The surface this binder covers is a patch of helix, loop and strand on a LysR family transcriptional regulator from Gammaproteobacteria. The binder is a 125-residue nanobody. Nothing here is measured at the bench: structures and binding effects alike are computed predictions.

Target: MSKLRQMEVFVAVVEAGSFAEAAVQVGMSAVMVGRHIQSLETALNTRLIQRTTRRQSVTGEGRLFYAEAKTALEQIEYAFKRVEASPPTDPAACCA

Starting binder: DVQLVESGGGLVQPGGSLRLSCAASGRTFSSLSFGWFRQAPGKAREFVVAINRYGMTLDAVSLEGRFTISRDNAKNTVYLQINSLRPEDTAVYYCASGTTSGIMALRTESGFDYWGQGTLVTVSS

A model of the two together, with the target as the first chain:
Amino acid sequence: MSKLRQMEVFVAVVEAGSFAEAAVQVGMSAVMVGRHIQSLETALNTRLIQRTTRRQSVTGEGRLFYAEAKTALEQIEYAFKRVEASPPTDPAACCA
Amino acid sequence: DVQLVESGGGLVQPGGSLRLSCAASGRTFSSLSFGWFRQAPGKAREFVVAINRYGMTLDAVSLEGRFTISRDNAKNTVYLQINSLRPEDTAVYYCASGTTSGIMALRTESGFDYWGQGTLVTVSS
């Protein structure tokens, strides 16, 4: 799992408001979403989302990291858009 | 429409605790997200804490974890537990609700469609 993918998964969880909804958005199981978040927390040596059997809360560190991660992901997207030299192939000609 | 009625405000001593209630009606409670905002005299209304329809929560960092939101779907009620009260916590506390699920969007007033009348909390100096 890359740090970039872990960040994308975390941002998706926070923005969707649930692990299950984020799982649909990022195309993986809710278990795998949880593993991505756990790996990110291990790499940062901090808890980003506090979970109990009844509750989930975004921690103070989670809120701070979300702001930084969201900004970073937006800058990556912006970089692609600024240097986009040719659009994707015609969708009608792409794939079946 | 959703109607929200706050209760539980009053006069408290510094260092004390208080629990506010917000009774919700008019739509399926489990489909709603809720937030608490507060407005001190002469100040803009500010975010305190939110809970989305899935039970994920977020609080304002400046409040140092002293404010806890919870929901009781069986009673159609949202609570705000306030601990270690300080004089600067004196404000009118508003319950808000809407259908937005993204927890970061619930930090702003635009994340909510329905508002209660507010309940006054006064912390003596």

Numbering runs sequentially along each chain, not by an antibody scheme. The binder's CDR2 loop lies against target Gly17, Ser18 and Glu21, and its Thr57 pairs backbone to backbone with target Gln56 and Val58. Its CDR3 loop reaches target Val14, Arg63 and Tyr66. Every change is to the binder, and each variant is built on and compared with the current lead, initially the starting design.

Does Ser101→Asn + Met104→Leu raise predicted binding? It doesn't; it lowers it. In CDR3, Ser101 only grazes target Glu15, Ala16 and Gly17, while Met104 rests against Val14, Arg63 and Tyr66. The variant has no reliable placement on the target, and this pairing cannot separate the two changes.

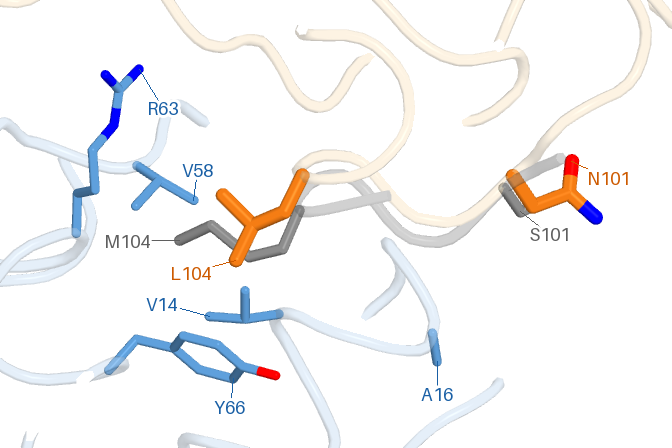
Ser101→Asn + Met104→Leu, with old side chains gray, new ones orange, and target residues, including Val14, Arg63 and Tyr66, blue. Each close-up shows one of several predicted models, with close polar atoms joined by dashes; the text counts only contacts that most of the models share.

With Met104→Leu alone, is the binder predicted to attach better? No, less well, again without a dependable pose. Leucine is hydrophobic too, but shorter and branched. Methionine's flexible chain probably fits among target Val14, Arg63 and Tyr66 in a way leucine cannot.

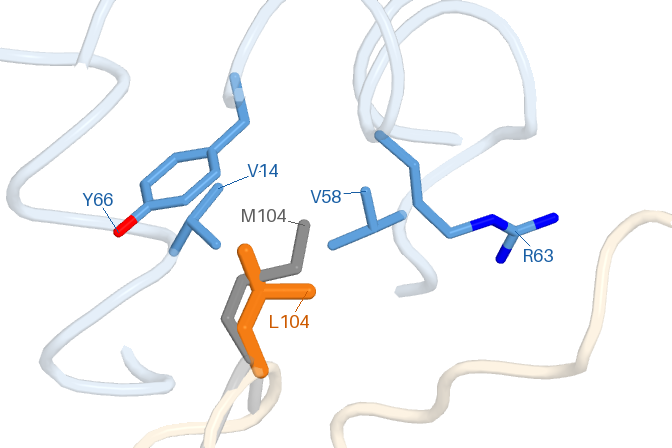
Met104→Leu beside target Val14, Val58, Arg63 and Tyr66.

Could Thr57→Ser + Asp59→Ile + Ile103→Thr cost the binder some grip? Yes, the modelled grip loosens, and the pose becomes uncertain. Binder Thr57 and Ile103 make backbone hydrogen bonds, Ile103 also leans on target Val14, and Asp59 just brushes Arg63. Side chains can influence backbone shape, but no single culprit emerges.

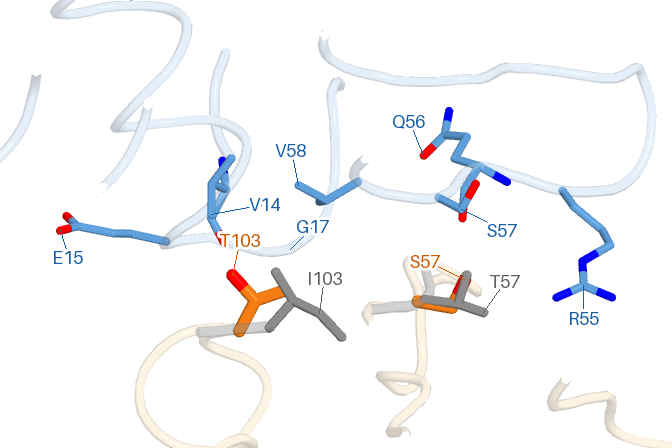
Thr57→Ser and Ile103→Thr, laid onto the earlier pose, near target Val14, Gln56 and Val58.

Is Tyr54→Asp + Gly55→Glu predicted to give a better, worse or equivalent binder? About equivalent, so the current lead stays. In CDR2, Tyr54 touches target Ser18 and Glu21; aspartate keeps Ser18 but brings like charge near Glu21. Glu55 only skims target Arg54, Arg55 and Gln56, while binder Ser101 gains a hydrogen bond to Ala16's backbone. Gains and losses may cancel.

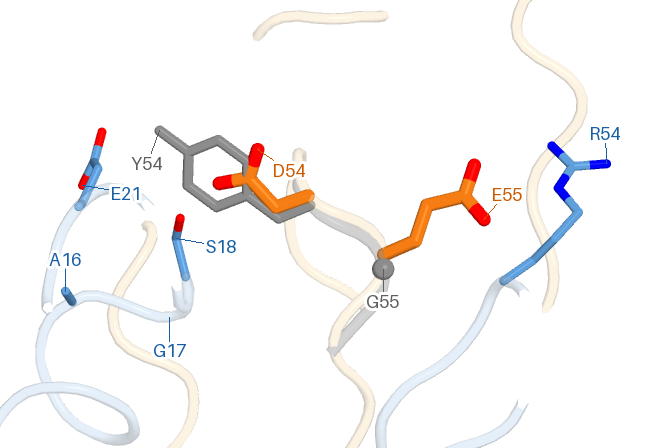
Tyr54→Asp + Gly55→Glu near target Ser18, Glu21 and Arg54.

Does Leu58→Ile + Ser101→Ile raise binding? It doesn't; predicted binding falls, and no clear pose remains. Binder Leu58 lies against target Val58 and Arg63. Isoleucine branches closer to the backbone and may fit there less well, though greasy bulk at the lightly engaged position 101 could also be responsible.

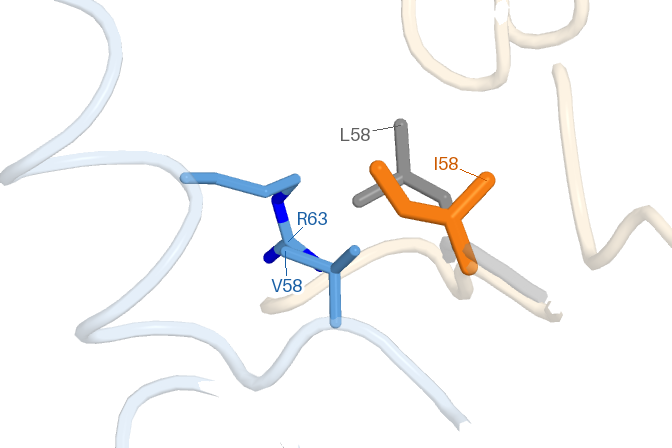
Leu58→Ile beside target Val58 and Arg63.

After Ser101→Asn + Gly102→Asn, does the binder attach better? Yes, far better in the prediction, and this becomes the current lead. Gly102 hardly meets the target, whereas Asn102 nestles against Glu15 and forms a backbone-to-backbone hydrogen bond with it. Asn101 remains peripheral, and Ile103 loses its packing against target Val14. The new Glu15 contact is a plausible explanation, but the gain belongs to the pair.

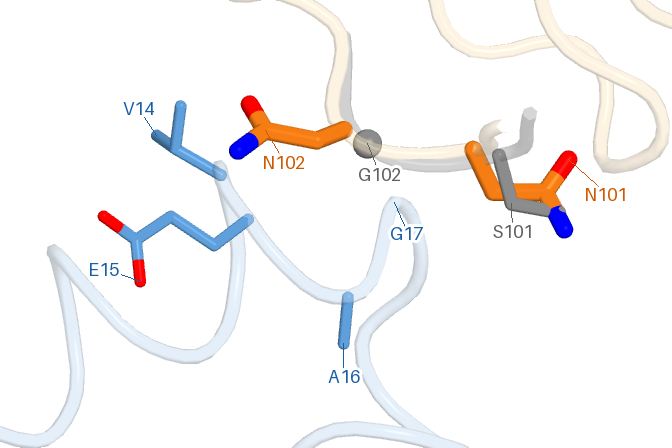
Ser101→Asn + Gly102→Asn beside target Val14, Glu15, Ala16 and Gly17.

Could Met56→Ser weaken the hold? Yes, the computed hold weakens greatly, with no trustworthy pose left. Binder Met56 spans target Gly17, Gln56 and Val58, bridging loop and strand. Small, polar serine presumably cannot fill that space.

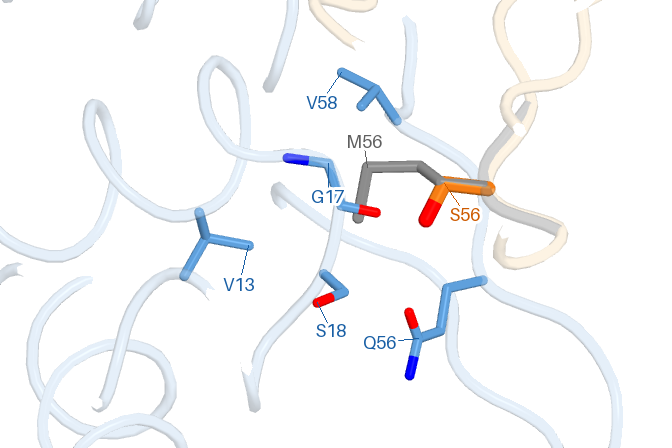
Met56→Ser, laid onto the earlier pose, near target Gly17, Gln56 and Val58.

How does Tyr54→Gly rate: better, worse or equivalent? Far worse, by prediction. Tyrosine covers target Gly17, Ser18 and Glu21, while glycine makes no lasting contact. Binder Asn102 also loses its hydrogen bond to Glu15, although Asn101 gains one to Ala16's backbone. Since aspartate was tolerated in an earlier pair, having a side chain against Ser18 may matter more than having a ring.

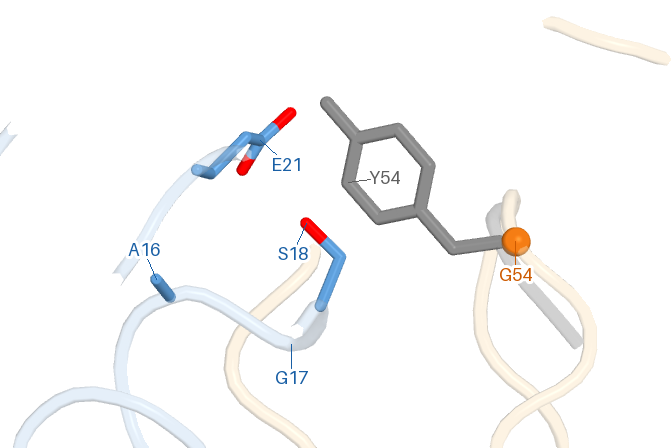
Tyr54→Gly beside target Gly17, Ser18 and Glu21.

Does Met56→Thr + Ile103→Thr + Met104→Leu improve predicted binding? It doesn't; it lowers it sharply, and the binder's placement is unresolved. Both contacting methionines are shortened, and the residue hydrogen-bonded to target Val14 turns polar. Met104→Leu was harmful alone, so we learn little about either threonine.

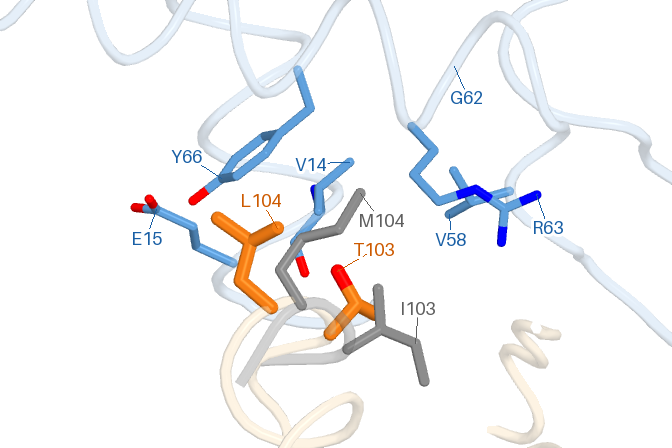
Ile103→Thr and Met104→Leu, laid onto the earlier pose, near target Val14, Arg63 and Tyr66.

Would the binder attach better after Asn102→Tyr? No, it is expected to attach far less well, and no convincing pose appears. Asparagine's contact with target Glu15 includes a backbone bond that tyrosine could make in principle. Perhaps the large ring prevents the loop from settling there.

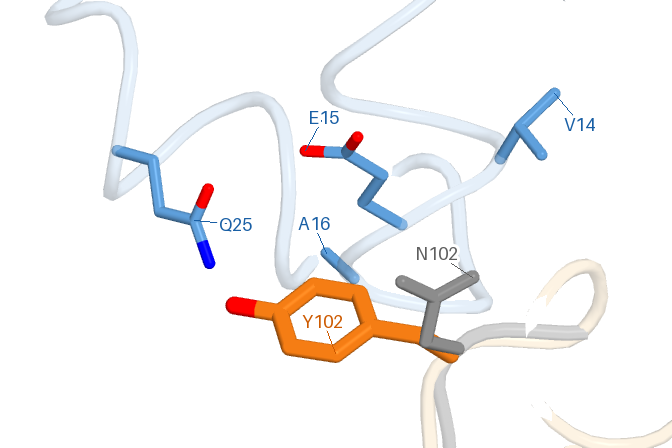
Asn102→Tyr, laid onto the earlier pose, near target Val14, Glu15 and Ala16.

Might Arg53→Ser + Leu58→Ile + Asn102→Pro loosen the grip? Yes, the predicted grip loosens a great deal. Binder position 53 has no stable contact either way, and Ile58 keeps target Arg63 but loses Val58. Pro102 still touches Glu15, yet the hydrogen bond disappears; proline has no backbone NH to donate. Elsewhere, binder Met56 trades Val58 for Phe19, Tyr54 leaves Gly17, and Ile103 regains Val14, so blame cannot be pinned on one change.

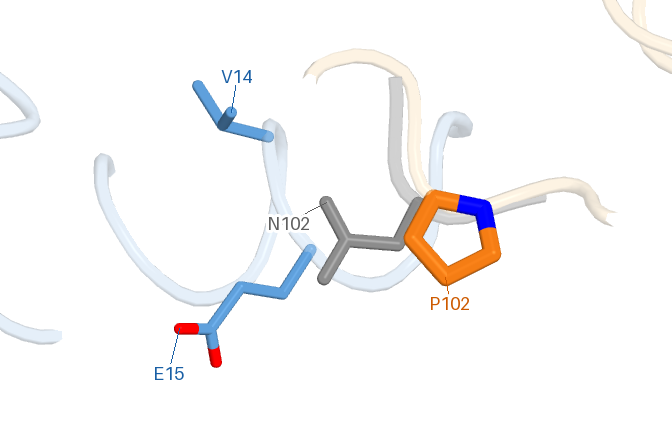
Asn102→Pro beside target Val14 and Glu15.

Better, worse or equivalent: what does Tyr54→Arg + Met56→Leu give? A far worse predicted binder, with no settled pose. Arginine might seem a natural partner for target Glu21, but it displaces the ring covering Gly17 and Ser18, while leucine shortens the reach toward Val58. Either could be the problem.

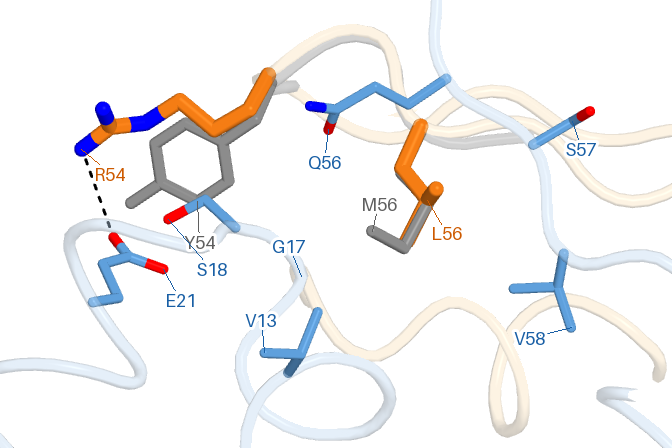
Tyr54→Arg + Met56→Leu near target Gly17, Ser18, Glu21 and Val58.

Does Arg53→Ser + Asn102→Ala strengthen binding? It doesn't; computed binding drops steeply and the pose is in doubt. Alanine offers target Glu15 less surface than asparagine, and no polar group. Binder Arg53 has no regular target contact, but could support its own loop, so it remains a suspect too.

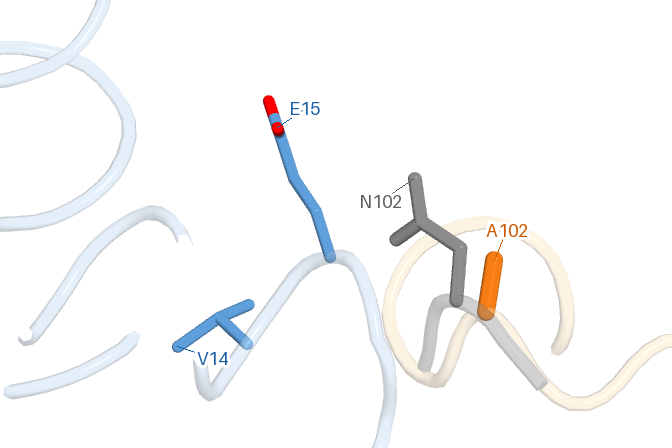
Asn102→Ala beside target Val14 and Glu15.

Is attachment better with Met56→Ser + Ile103→Leu + Met104→Glu? No, it is predicted to be much poorer, without a credible pose. Met56→Ser was already damaging alone. Glutamate at 104 could pair with target Arg63, but also puts charge where methionine meets Val14 and Tyr66. The effect of Leu103 stays hidden.

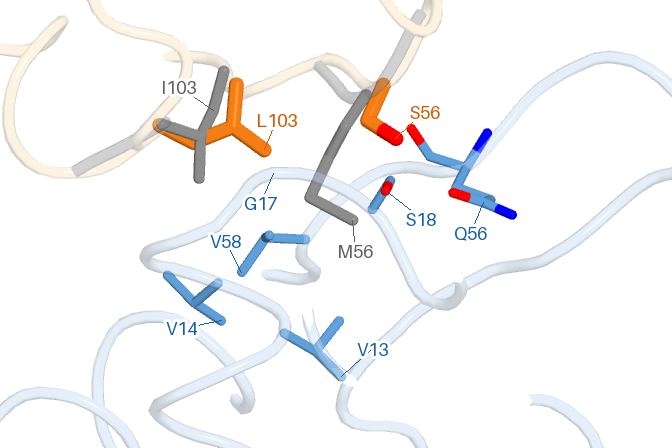
Met56→Ser and Ile103→Leu, laid onto the earlier pose, near target Val14, Gly17 and Val58.

Could Arg107→Glu cost some grip? No, the modelled grip tightens, and this variant becomes the current lead. Binder Arg107, in CDR3, barely reaches target Arg63 and shares its positive charge. Glutamate lies against Arg63 and forms a salt bridge, probably turning repulsion into attraction. Binder Met104 also gains target Val58, while framework Val61 loses touch with Arg63.

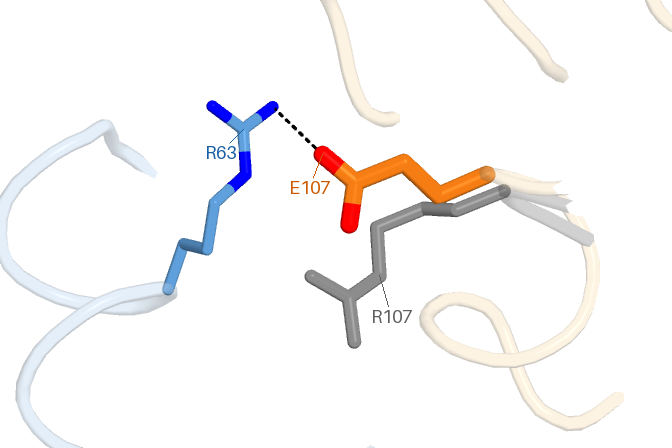
Arg107→Glu beside target Arg63.

Does Leu58→Phe + Thr108→Arg + Phe112→Tyr make a better, worse or equivalent binder? A better one in the prediction, and all three changes carry forward. In the current lead, binder Leu58 contacts only target Val58; the broader phenylalanine ring reaches Arg63 as well, and aromatic faces suit arginine. CDR3 positions 108 and 112 make no consistent target contact before or after. Phe58 is the likeliest contributor, though it is not tested alone.

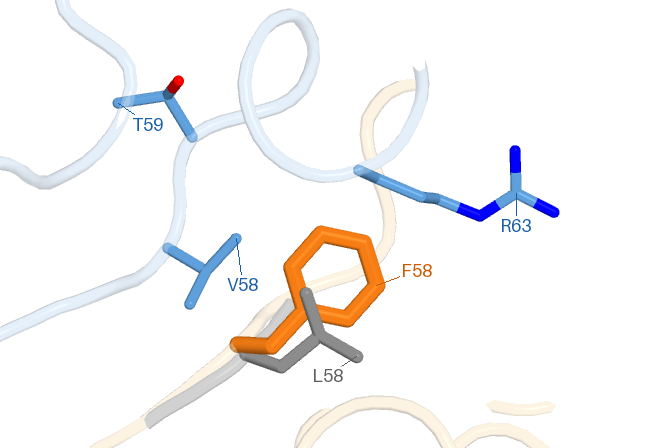
Leu58→Phe beside target Val58, Thr59 and Arg63.

Does Tyr54→Asn + Met56→His + Met104→Ile raise predicted binding? It doesn't; it lowers it greatly, leaving the pose undetermined. Three contacts change together: binder Tyr54 over target Ser18, Met56 now against Gly17, Phe19 and Gln56, and Met104 among Val14, Val58, Arg63 and Tyr66. Their shares of the loss cannot be separated.

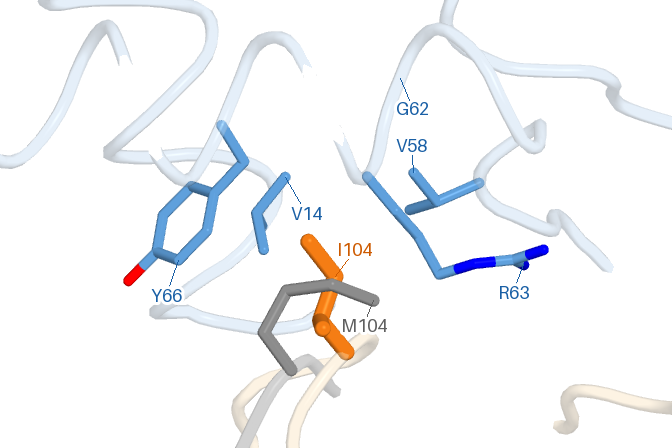
Met104→Ile beside target Val14, Val58, Arg63 and Tyr66.

Will the binder attach better with Met56→Tyr + Asn101→Tyr + Asn102→Tyr? No, far less well by prediction, and it finds no definite position. Three large rings may crowd the target's surface around Glu15 and Gly17. Asn102→Tyr was harmful by itself and could be enough to explain this.

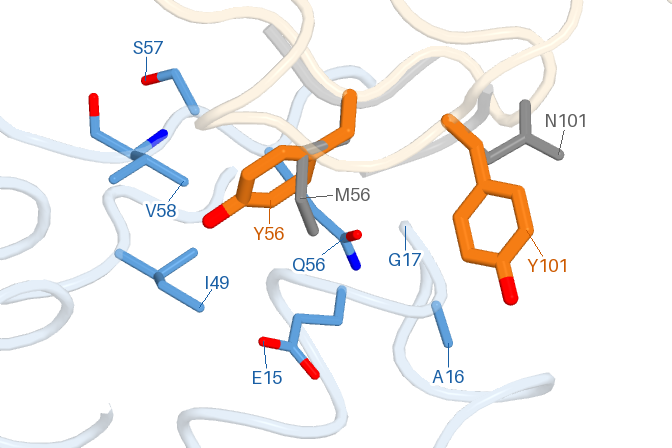
Met56→Tyr and Asn101→Tyr, laid onto the earlier pose, near target Glu15, Gly17 and Gln56.

The best design overall carries Leu58→Phe + Ser101→Asn + Gly102→Asn + Arg107→Glu + Thr108→Arg + Phe112→Tyr. It is predicted to bind far better than the start, with a confidently modelled interface.

Final binder: DVQLVESGGGLVQPGGSLRLSCAASGRTFSSLSFGWFRQAPGKAREFVVAINRYGMTFDAVSLEGRFTISRDNAKNTVYLQINSLRPEDTAVYYCASGTTNNIMALERESGYDYWGQGTLVTVSS

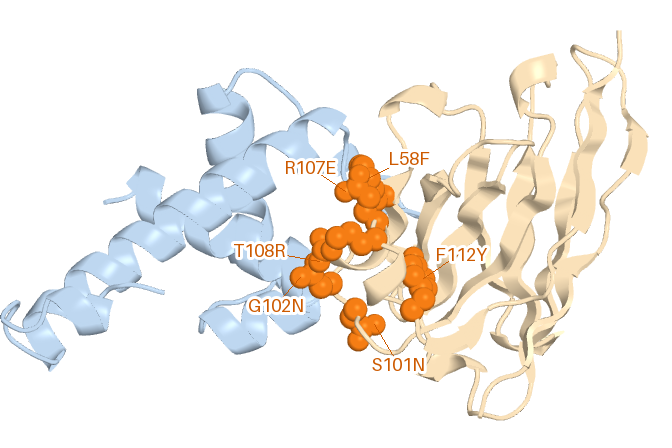
The final complex, target pale blue and binder pale orange, with side chains that differ from the start as orange spheres.

So what does this target want? The predictions favor long, flexible methionines at binder position 56, against target Gly17, Phe19 and Gln56, and at 104, among Val14, Val58, Arg63 and Tyr66. They favor keeping Tyr54 over Ser18 and Glu21, and meeting Arg63 with an acid at 107 and probably an aromatic ring at 58. Asparagines at 101 and 102 help as a pair, with Asn102 lying against Glu15, though its hydrogen bond is absent from the final model. Binder Asn52, Thr57 and Ile103 supply hydrogen bonds to the target's backbone.

The predictions argue against replacing either methionine, stripping the side chain from 54, placing tyrosine at 102, or leaving positive charge at 107. Proline or alanine at 102 and isoleucine at 58 also look unpromising, though they appear only alongside other changes.